Designing an antibody against a bacterial DUF3781 protein

The target is a bacterial protein containing a DUF3781 domain. Its site has two parts: a largely polar stretch around the amino-terminal helix, and a set of strands that display hydrophobic side chains.

Target sequence: MNADHELLKNLDRLHTTELGIKRIKRNLSLDTDNVVDWCKTEINSANAVIIRNGKNWYVNVDNCIITINAYSYTIITAHKEN

Starting antibody Fv: VH: EVQLQESGPSLVKPSQTLSLTCSVTGDSISGTPQSWIRKFPGNKLEYMGYIFNPEFIYYHPSLKSRISITRDTSKNQYYLQLNSVTTEDTATYYCASGLWTVWGAGTTVTVSS VL: DIVLTQSPATLSVTPGDSVSLSCRASQSISGSLHWYQQKSHESPRLLIKYASTRISGIPSRFSGSGSGTDFTLSINSVETEDFGMYFCQQDYSNPYTFGGGTKLEIK

Structure prediction before any mutation:
Amino acid sequence: MNADHELLKNLDRLHTTELGIKRIKRNLSLDTDNVVDWCKTEINSANAVIIRNGKNWYVNVDNCIITINAYSYTIITAHKEN
Amino acid sequence: EVQLQESGPSLVKPSQTLSLTCSVTGDSISGTPQSWIRKFPGNKLEYMGYIFNPEFIYYHPSLKSRISITRDTSKNQYYLQLNSVTTEDTATYYCASGLWTVWGAGTTVTVSS
Amino acid sequence: DIVLTQSPATLSVTPGDSVSLSCRASQSISGSLHWYQQKSHESPRLLIKYASTRISGIPSRFSGSGSGTDFTLSINSVETEDFGMYFCQQDYSNPYTFGGGTKLEIK
């Protein structure tokens, strides 16, 4: 039985809005509209680092920051570092 | 495989500034969170703070007025600066990657007159 | 601030014994509890993350359990290289904190 970070145990709850899809796809130059699945894969990566600040989790992985509301599990945005 | 090594003075006088360097090999520090942790005599550990990304740096509240954590990605190094030290800052200082997953070897700093 | 209380402070055993080390949090930290080993003159080594996930390369005789406030590190059949200090650490909320440690020593 795997005890993991609360976000990692609840990845199936992740979702985003139509505007979120457009923003994340543009910010990361993704080839897919399925940005939620892309984010789940990155968050579940062995080198992902998760912190909580205020109402959000922030995930640092592969020079990307993914921002997720910790209450609604809404992916707010994702962007490349620098 | 990532390796971390702390360096800096082993002796610092009270009221001076302690400056330490964490040199990282085996991966780029760009986009990688890094932290500083210290172990006091008597085996008490304190998480001093971290740099999550350039826009998000956290400091322990008791140190916030005198601590600075910075980095130089061109040198693949992280830095700790602790101002106005006292003998209570005598400790072994560690840097860590992924906030707490891989630790450096540690460097012992004594604050004494 | 979340206080982690480890017990016992010292545990004296013979190689081959099985032991359990306790870490208790002053408030619920869900599963955000990590275990470290530190031998003399070495840096801490992460054994278990998130209460029960063993780190790659750590022997299977180490296991972790618990959630909320009560956490246990178990070592089945202690080996001579296992003696040293064991710490728990939480990253549920800032400031991240460590327990006071348990010294595992030879009887």

Residues are numbered sequentially along each chain. Those marked HC or LC belong to the antibody's heavy or light chain, and all others to the target. Every structure and change in binding described here is computed, not measured.

At the outset, HC Pro33, HC Tyr50, HC Phe52 and HC Leu99 cover Val49 and Ile51 on the strands, while LC Tyr50 rests against Asp4 and His5 on the helix. Each mutant is built on, and compared with, the best design so far, called the baseline.

Serine in place of LC Asp91, with glycine in place of LC Tyr92, is predicted to make the antibody a far stronger binder. Neither old residue has a steady contact. LC Ser91 now hydrogen-bonds to Asp4, and LC Gly92 brushes the amino terminus. The antibody shifts, gaining hydrogen bonds from LC Ser30 to Glu6 and from the LC Gly31 backbone to His5, while giving up some HC contacts with the strands. A hydroxyl plausibly suits Asp4 better than a second negative charge does, although this mutant cannot separate the two mutations. Both enter the baseline.

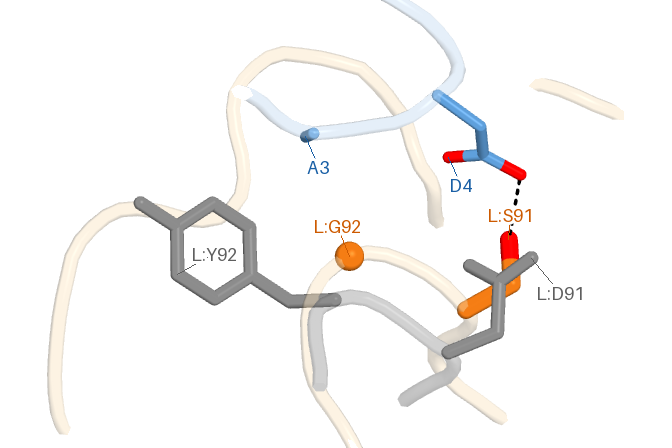
LC Ser91 and LC Gly92 are shown near Ala3 and Asp4, with old side chains gray, new ones orange and target residues blue. Here and below, any dashes link polar atoms that lie close in one sampled model; the text follows the consensus of the predictions, so the two can differ.

Tyrosine in place of LC Gln27, with threonine in place of LC Gly31, is expected to weaken the complex greatly. The glutamine only grazes Met1, but the glycine backbone bonds to His5, where a branched side chain may not fit. The mutant cannot be placed reliably on the target, so this remains an inference.

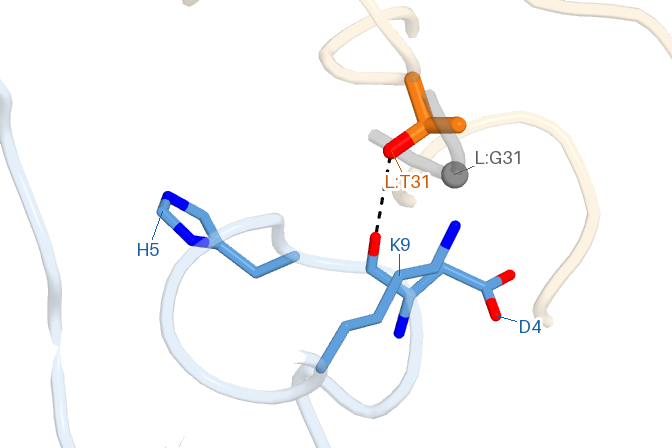
Threonine replaces LC Gly31 near Asp4, His5 and Lys9.

For lysine in place of LC Ser32 and phenylalanine in place of LC Tyr50, the prediction is much weaker binding. Both original residues hydrogen-bond to Asp4, and the serine also bonds to the His5 backbone. The new arrangement is uncertain, but phenylalanine lacks the hydroxyl, and lysine may be too long despite its complementary charge.

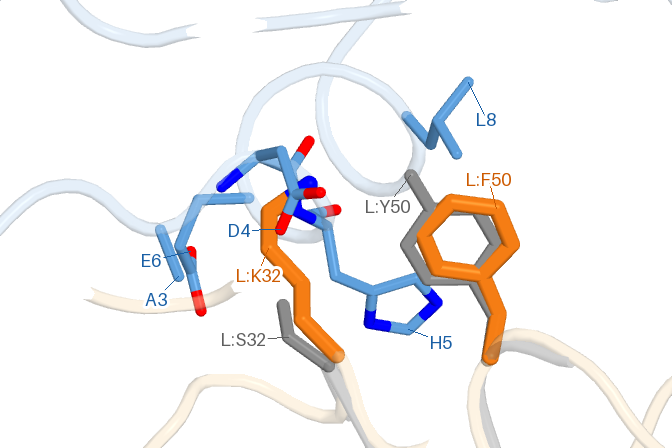
LC Lys32 and LC Phe50 are overlaid on the baseline pose near Asp4, His5 and Leu8.

Leucine in place of HC Pro33 is predicted to render the antibody far less able to bind. Proline lies against Val49 and Asn60, whereas leucine meets Val49 and Ile51. Three neighbours also lose contacts: HC Phe52 with Val59, HC Asn53 with Glu81, and HC Leu99 with Val49. The compact, rigid proline probably helps seat the surrounding loops.

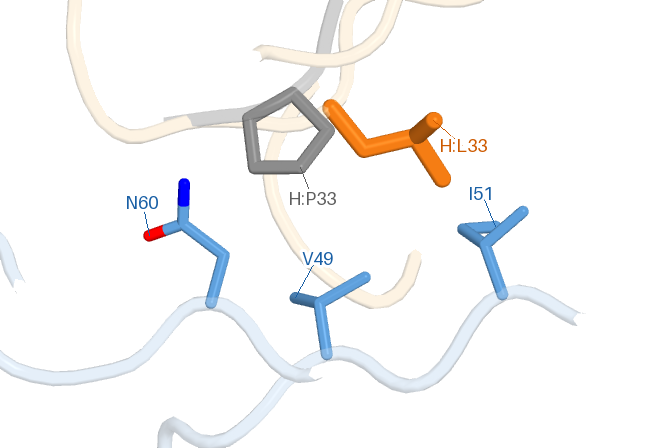
Leucine replaces HC Pro33 near Val49, Ile51 and Asn60.

Histidine in place of HC Thr32, tyrosine in place of HC Phe52, tryptophan in place of HC Leu99 and histidine in place of LC Ser30 are together expected to destabilize the complex severely. The original residues touch Asn60, the strand surface, Val49 and Glu6, respectively. Every replacement is larger, which suggests crowding, but no dependable structure confirms it.

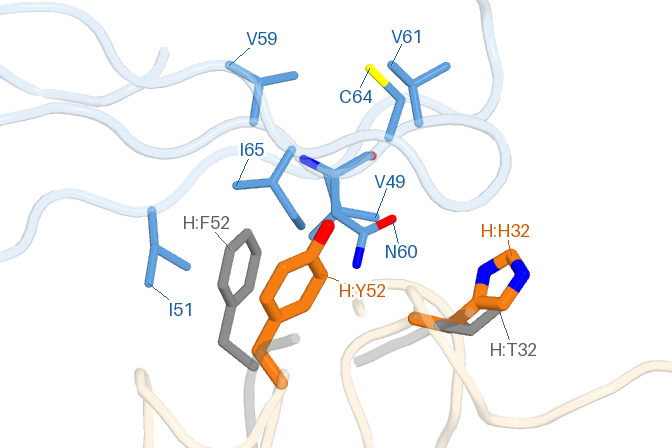
HC Tyr52 and HC His32 are overlaid on the baseline pose near Val49, Ile51 and Asn60.

With alanine in place of HC Tyr50 and serine in place of HC Gly98, computed binding falls far below the baseline. The tyrosine covers Ile51, and the glycine skims Val49. Alanine would probably leave Ile51 more exposed, though the mutant's contacts are unresolved.

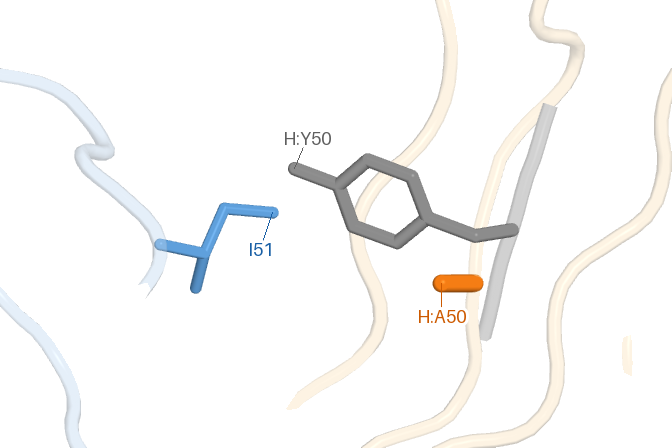
Alanine replaces HC Tyr50 near Ile51.

Leucine in place of each of HC Gly31, LC Ile29 and LC Gly31, with aspartate in place of HC Phe52, is predicted to make a much poorer binder. No trustworthy pose emerges. The phenylalanine spans Val49, Ile51, Tyr58, Val59 and Asn60, a mostly nonpolar surface on which burying a charge should be costly. Both glycines also adjoin the target and may leave little room for leucine.

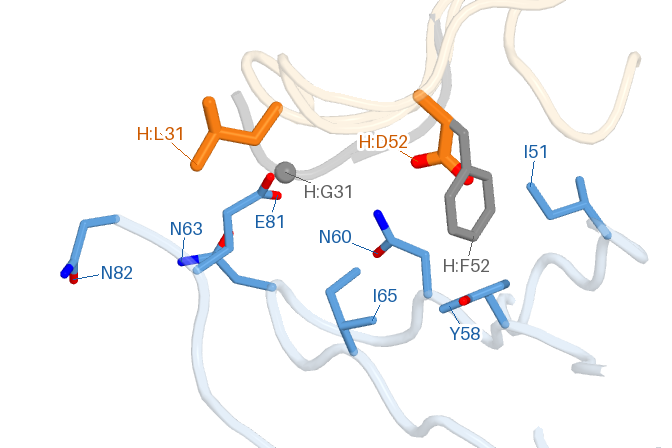
HC Asp52 and HC Leu31 are overlaid on the baseline pose near Ile51, Tyr58 and Asn60.

Serine in place of HC Asn53, with lysine in place of HC Phe56, is expected to loosen the complex considerably. The asparagine contacts Glu81, and the phenylalanine leans on the target's Asn53 and Tyr58. Shortening one and charging the other may sacrifice this packing, although the modelled geometry is unreliable.

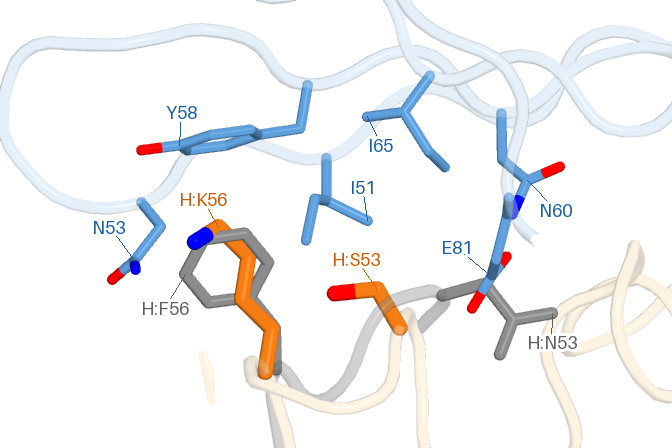
HC Ser53 and HC Lys56 are shown near the target's Asn53, Tyr58 and Glu81.

For isoleucine in place of HC Phe52 and leucine in place of HC Gly98, the prediction is a large loss of binding. Isoleucine may fail to match the ring's broad coverage of the strands, and leucine may crowd Val49. Without a settled pose, neither explanation can be checked.

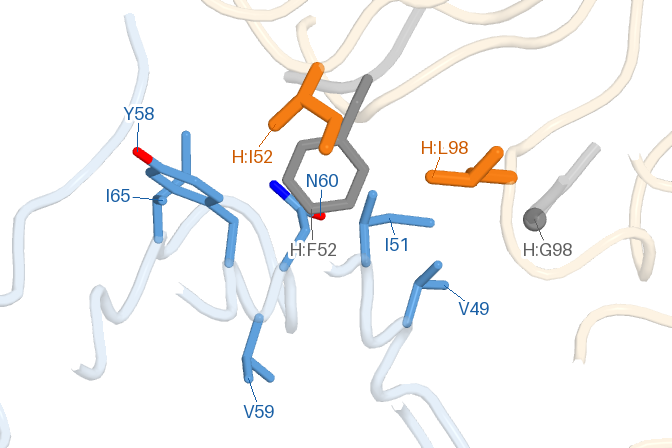
HC Ile52 and HC Leu98 are shown near Val49, Ile51 and Tyr58.

Aspartate in place of LC Ser91 is predicted to leave the antibody far less potent at binding. This reversion removes the serine's hydrogen bond to Asp4, along with those from LC Ser32 to Asp4 and LC Gly31 to His5. Some original HC contacts return and LC Ser52 reaches Asp4, but they evidently do not compensate. Because LC Gly92 stays, this mutant isolates the value of the serine, and it suggests repulsion between the two aspartates.

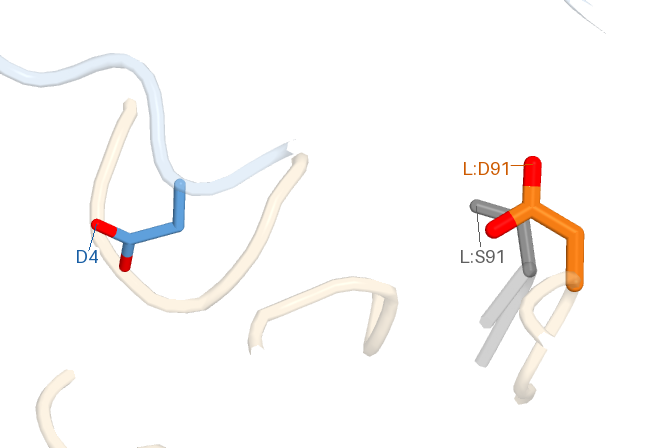
Aspartate replaces LC Ser91 near Asp4.

Asparagine in place of LC Ser30 is expected to weaken the complex sharply. Serine sits against Glu6 and hydrogen-bonds to it, while asparagine instead rests against Asn2. The likely cost is a polar interaction lost with no other to replace it.

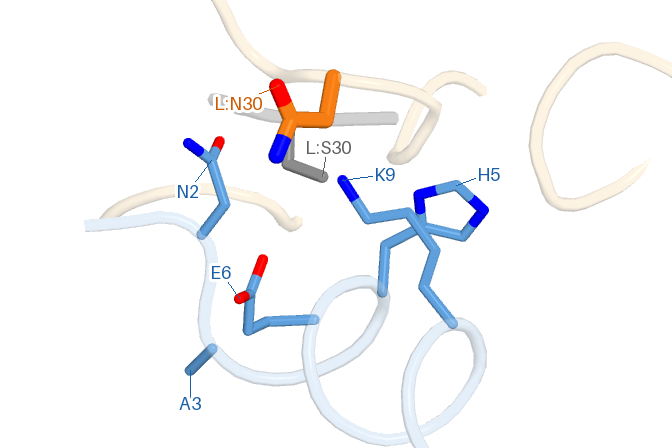
Asparagine replaces LC Ser30 near Asn2, Glu6 and Lys9.

With leucine in place of HC Asn53, computed binding improves on the baseline. Leucine keeps the Glu81 contact and adds one with Ile65, while the HC Gly31 backbone gains a hydrogen bond to Asn60. A nonpolar side chain of similar size seems the better partner for Ile65. The mutation is carried forward.

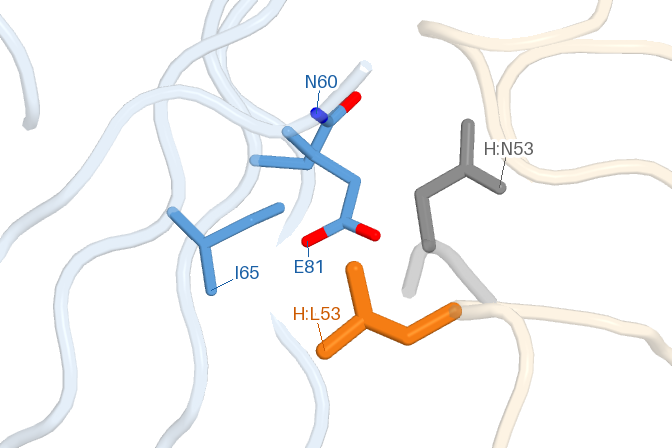
Leucine replaces HC Asn53 near Asn60, Ile65 and Glu81.

Arginine in place of HC Tyr50, with tryptophan in place of HC Phe56, is predicted to make the antibody bind far more weakly. Arginine would bring charge to the contact with Ile51, and tryptophan would add bulk beside the target's Asn53 and Tyr58. Either could be responsible, as the mutant's placement is uncertain.

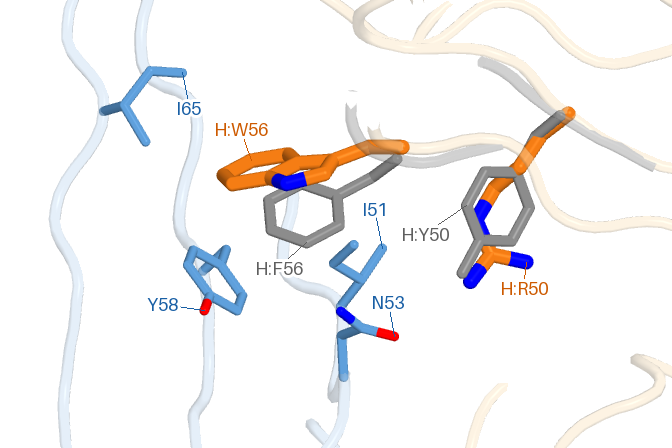
HC Arg50 and HC Trp56 are overlaid on the baseline pose near the target's Ile51, Asn53 and Tyr58.

Asparagine in place of LC Ser93 is expected to leave the strength of the complex about the same. Neither residue makes a lasting contact with the target, which probably explains the indifference. The baseline keeps serine.

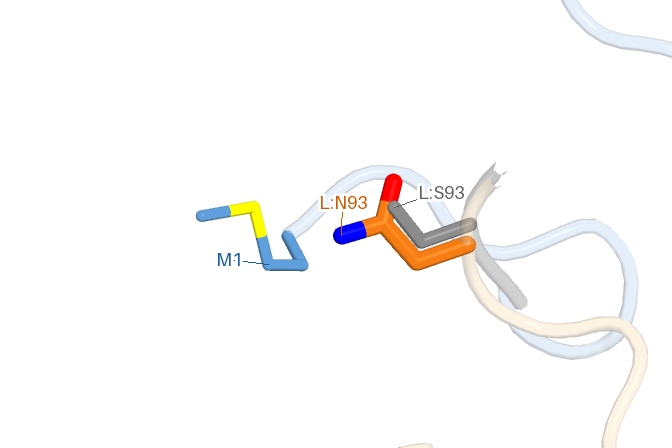
Asparagine replaces LC Ser93 near Met1.

For glycine in place of HC Ser30, phenylalanine in place of HC Tyr50, glutamine in place of HC Phe52 and valine in place of HC Leu53, the prediction is greatly reduced binding. Polar glutamine may cover the strands poorly, and valine may fall short of Ile65. The structure is too doubtful to single out a cause.

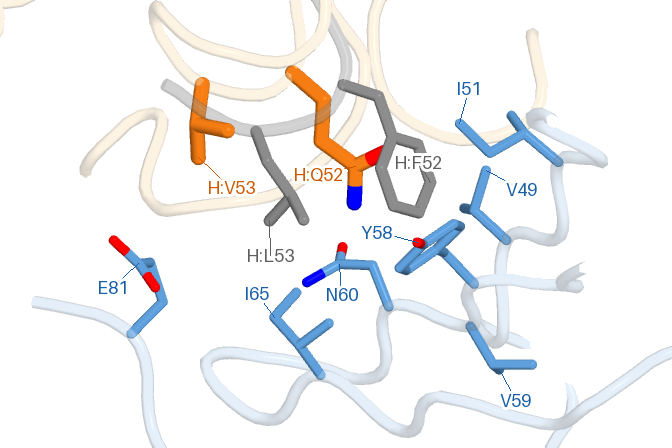
HC Gln52 and HC Val53 are overlaid on the baseline pose near Ile51, Tyr58 and Ile65.

Arginine in place of HC Ser30, tryptophan in place of HC Pro33, leucine in place of LC Ser30 and tyrosine in place of LC Lys49 are predicted to yield a far weaker binder. The new contacts cannot be assigned. The mutations do, however, threaten the proline's fit against Val49 and Asn60, the LC Ser30 bond to Glu6, and a bond from the framework lysine to the Ala46 backbone.

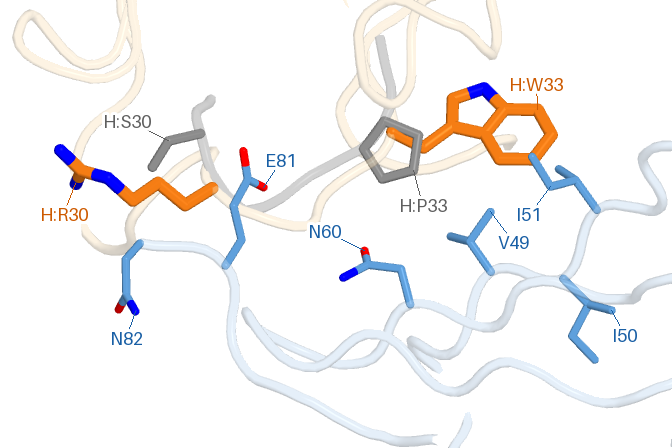
HC Trp33 and HC Arg30 are shown near Val49, Asn60 and Glu81.

Methionine in place of HC Phe56, aspartate in place of LC Ser30, methionine in place of LC Ile55 and asparagine in place of LC Ser93 are expected to strengthen the complex. LC Asp30 exchanges the Glu6 hydrogen bond for a salt bridge with Lys9, which the neutral asparagine tried earlier cannot form. HC Met56 keeps the contacts with the target's Asn53 and Tyr58, LC Met55 has no steady partner, and LC Asn93 lightly meets Met1 and Asn2. Elsewhere, HC Thr32 bonds to Asn60, HC Pro33 reaches Ile51, HC Phe52 trades Val49 and Val59 for Ile65, and LC Ser32 releases the His5 backbone. The salt bridge is a plausible contributor, but its effect is not isolated. All four mutations are kept.

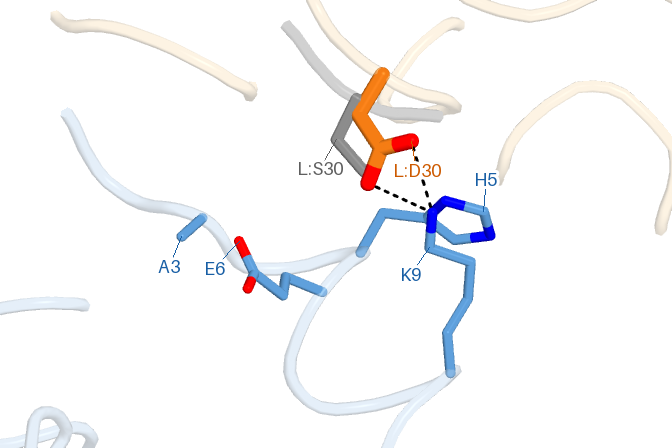
Aspartate replaces LC Ser30 near His5, Glu6 and Lys9.

This mutant is the best design overall, with predicted binding far above that of the starting antibody. It carries HC Leu53, HC Met56, LC Asp30, LC Met55, LC Ser91, LC Gly92 and LC Asn93.

Final antibody Fv: VH: EVQLQESGPSLVKPSQTLSLTCSVTGDSISGTPQSWIRKFPGNKLEYMGYIFLPEMIYYHPSLKSRISITRDTSKNQYYLQLNSVTTEDTATYYCASGLWTVWGAGTTVTVSS VL: DIVLTQSPATLSVTPGDSVSLSCRASQSIDGSLHWYQQKSHESPRLLIKYASTRMSGIPSRFSGSGSGTDFTLSINSVETEDFGMYFCQQSGNNPYTFGGGTKLEIK

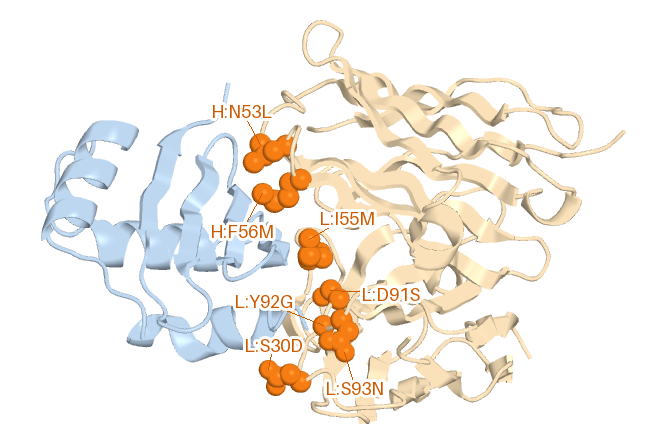
The final complex is shown with the target pale blue, the antibody pale orange and the side chains that differ from the start as orange spheres.

At the helix, the predictions favor well-placed polar partners. LC Ser32, LC Tyr50 and LC Ser91 offer hydroxyls to Asp4, the LC Gly31 backbone bonds to His5, and the LC Gly92 backbone pairs with that of nearby Asn2. LC position 30 fares best when it has a polar partner, as serine with Glu6 or aspartate with Lys9. On the strands, the predictions favor close hydrophobic coverage: compact HC Pro33, aromatic HC Tyr50 and HC Phe52, and nonpolar HC Leu53, HC Met56 and HC Leu99, spread over Val49, Ile51, Tyr58 and Ile65.

The clearest things to avoid are aspartate at LC position 91, asparagine at LC position 30 and leucine at HC position 33, each predicted to be very costly alone. Less directly, the combined mutants argue against putting charge on the hydrophobic strand surface, replacing HC Tyr50 or HC Phe52, and enlarging glycines that lie close to the target.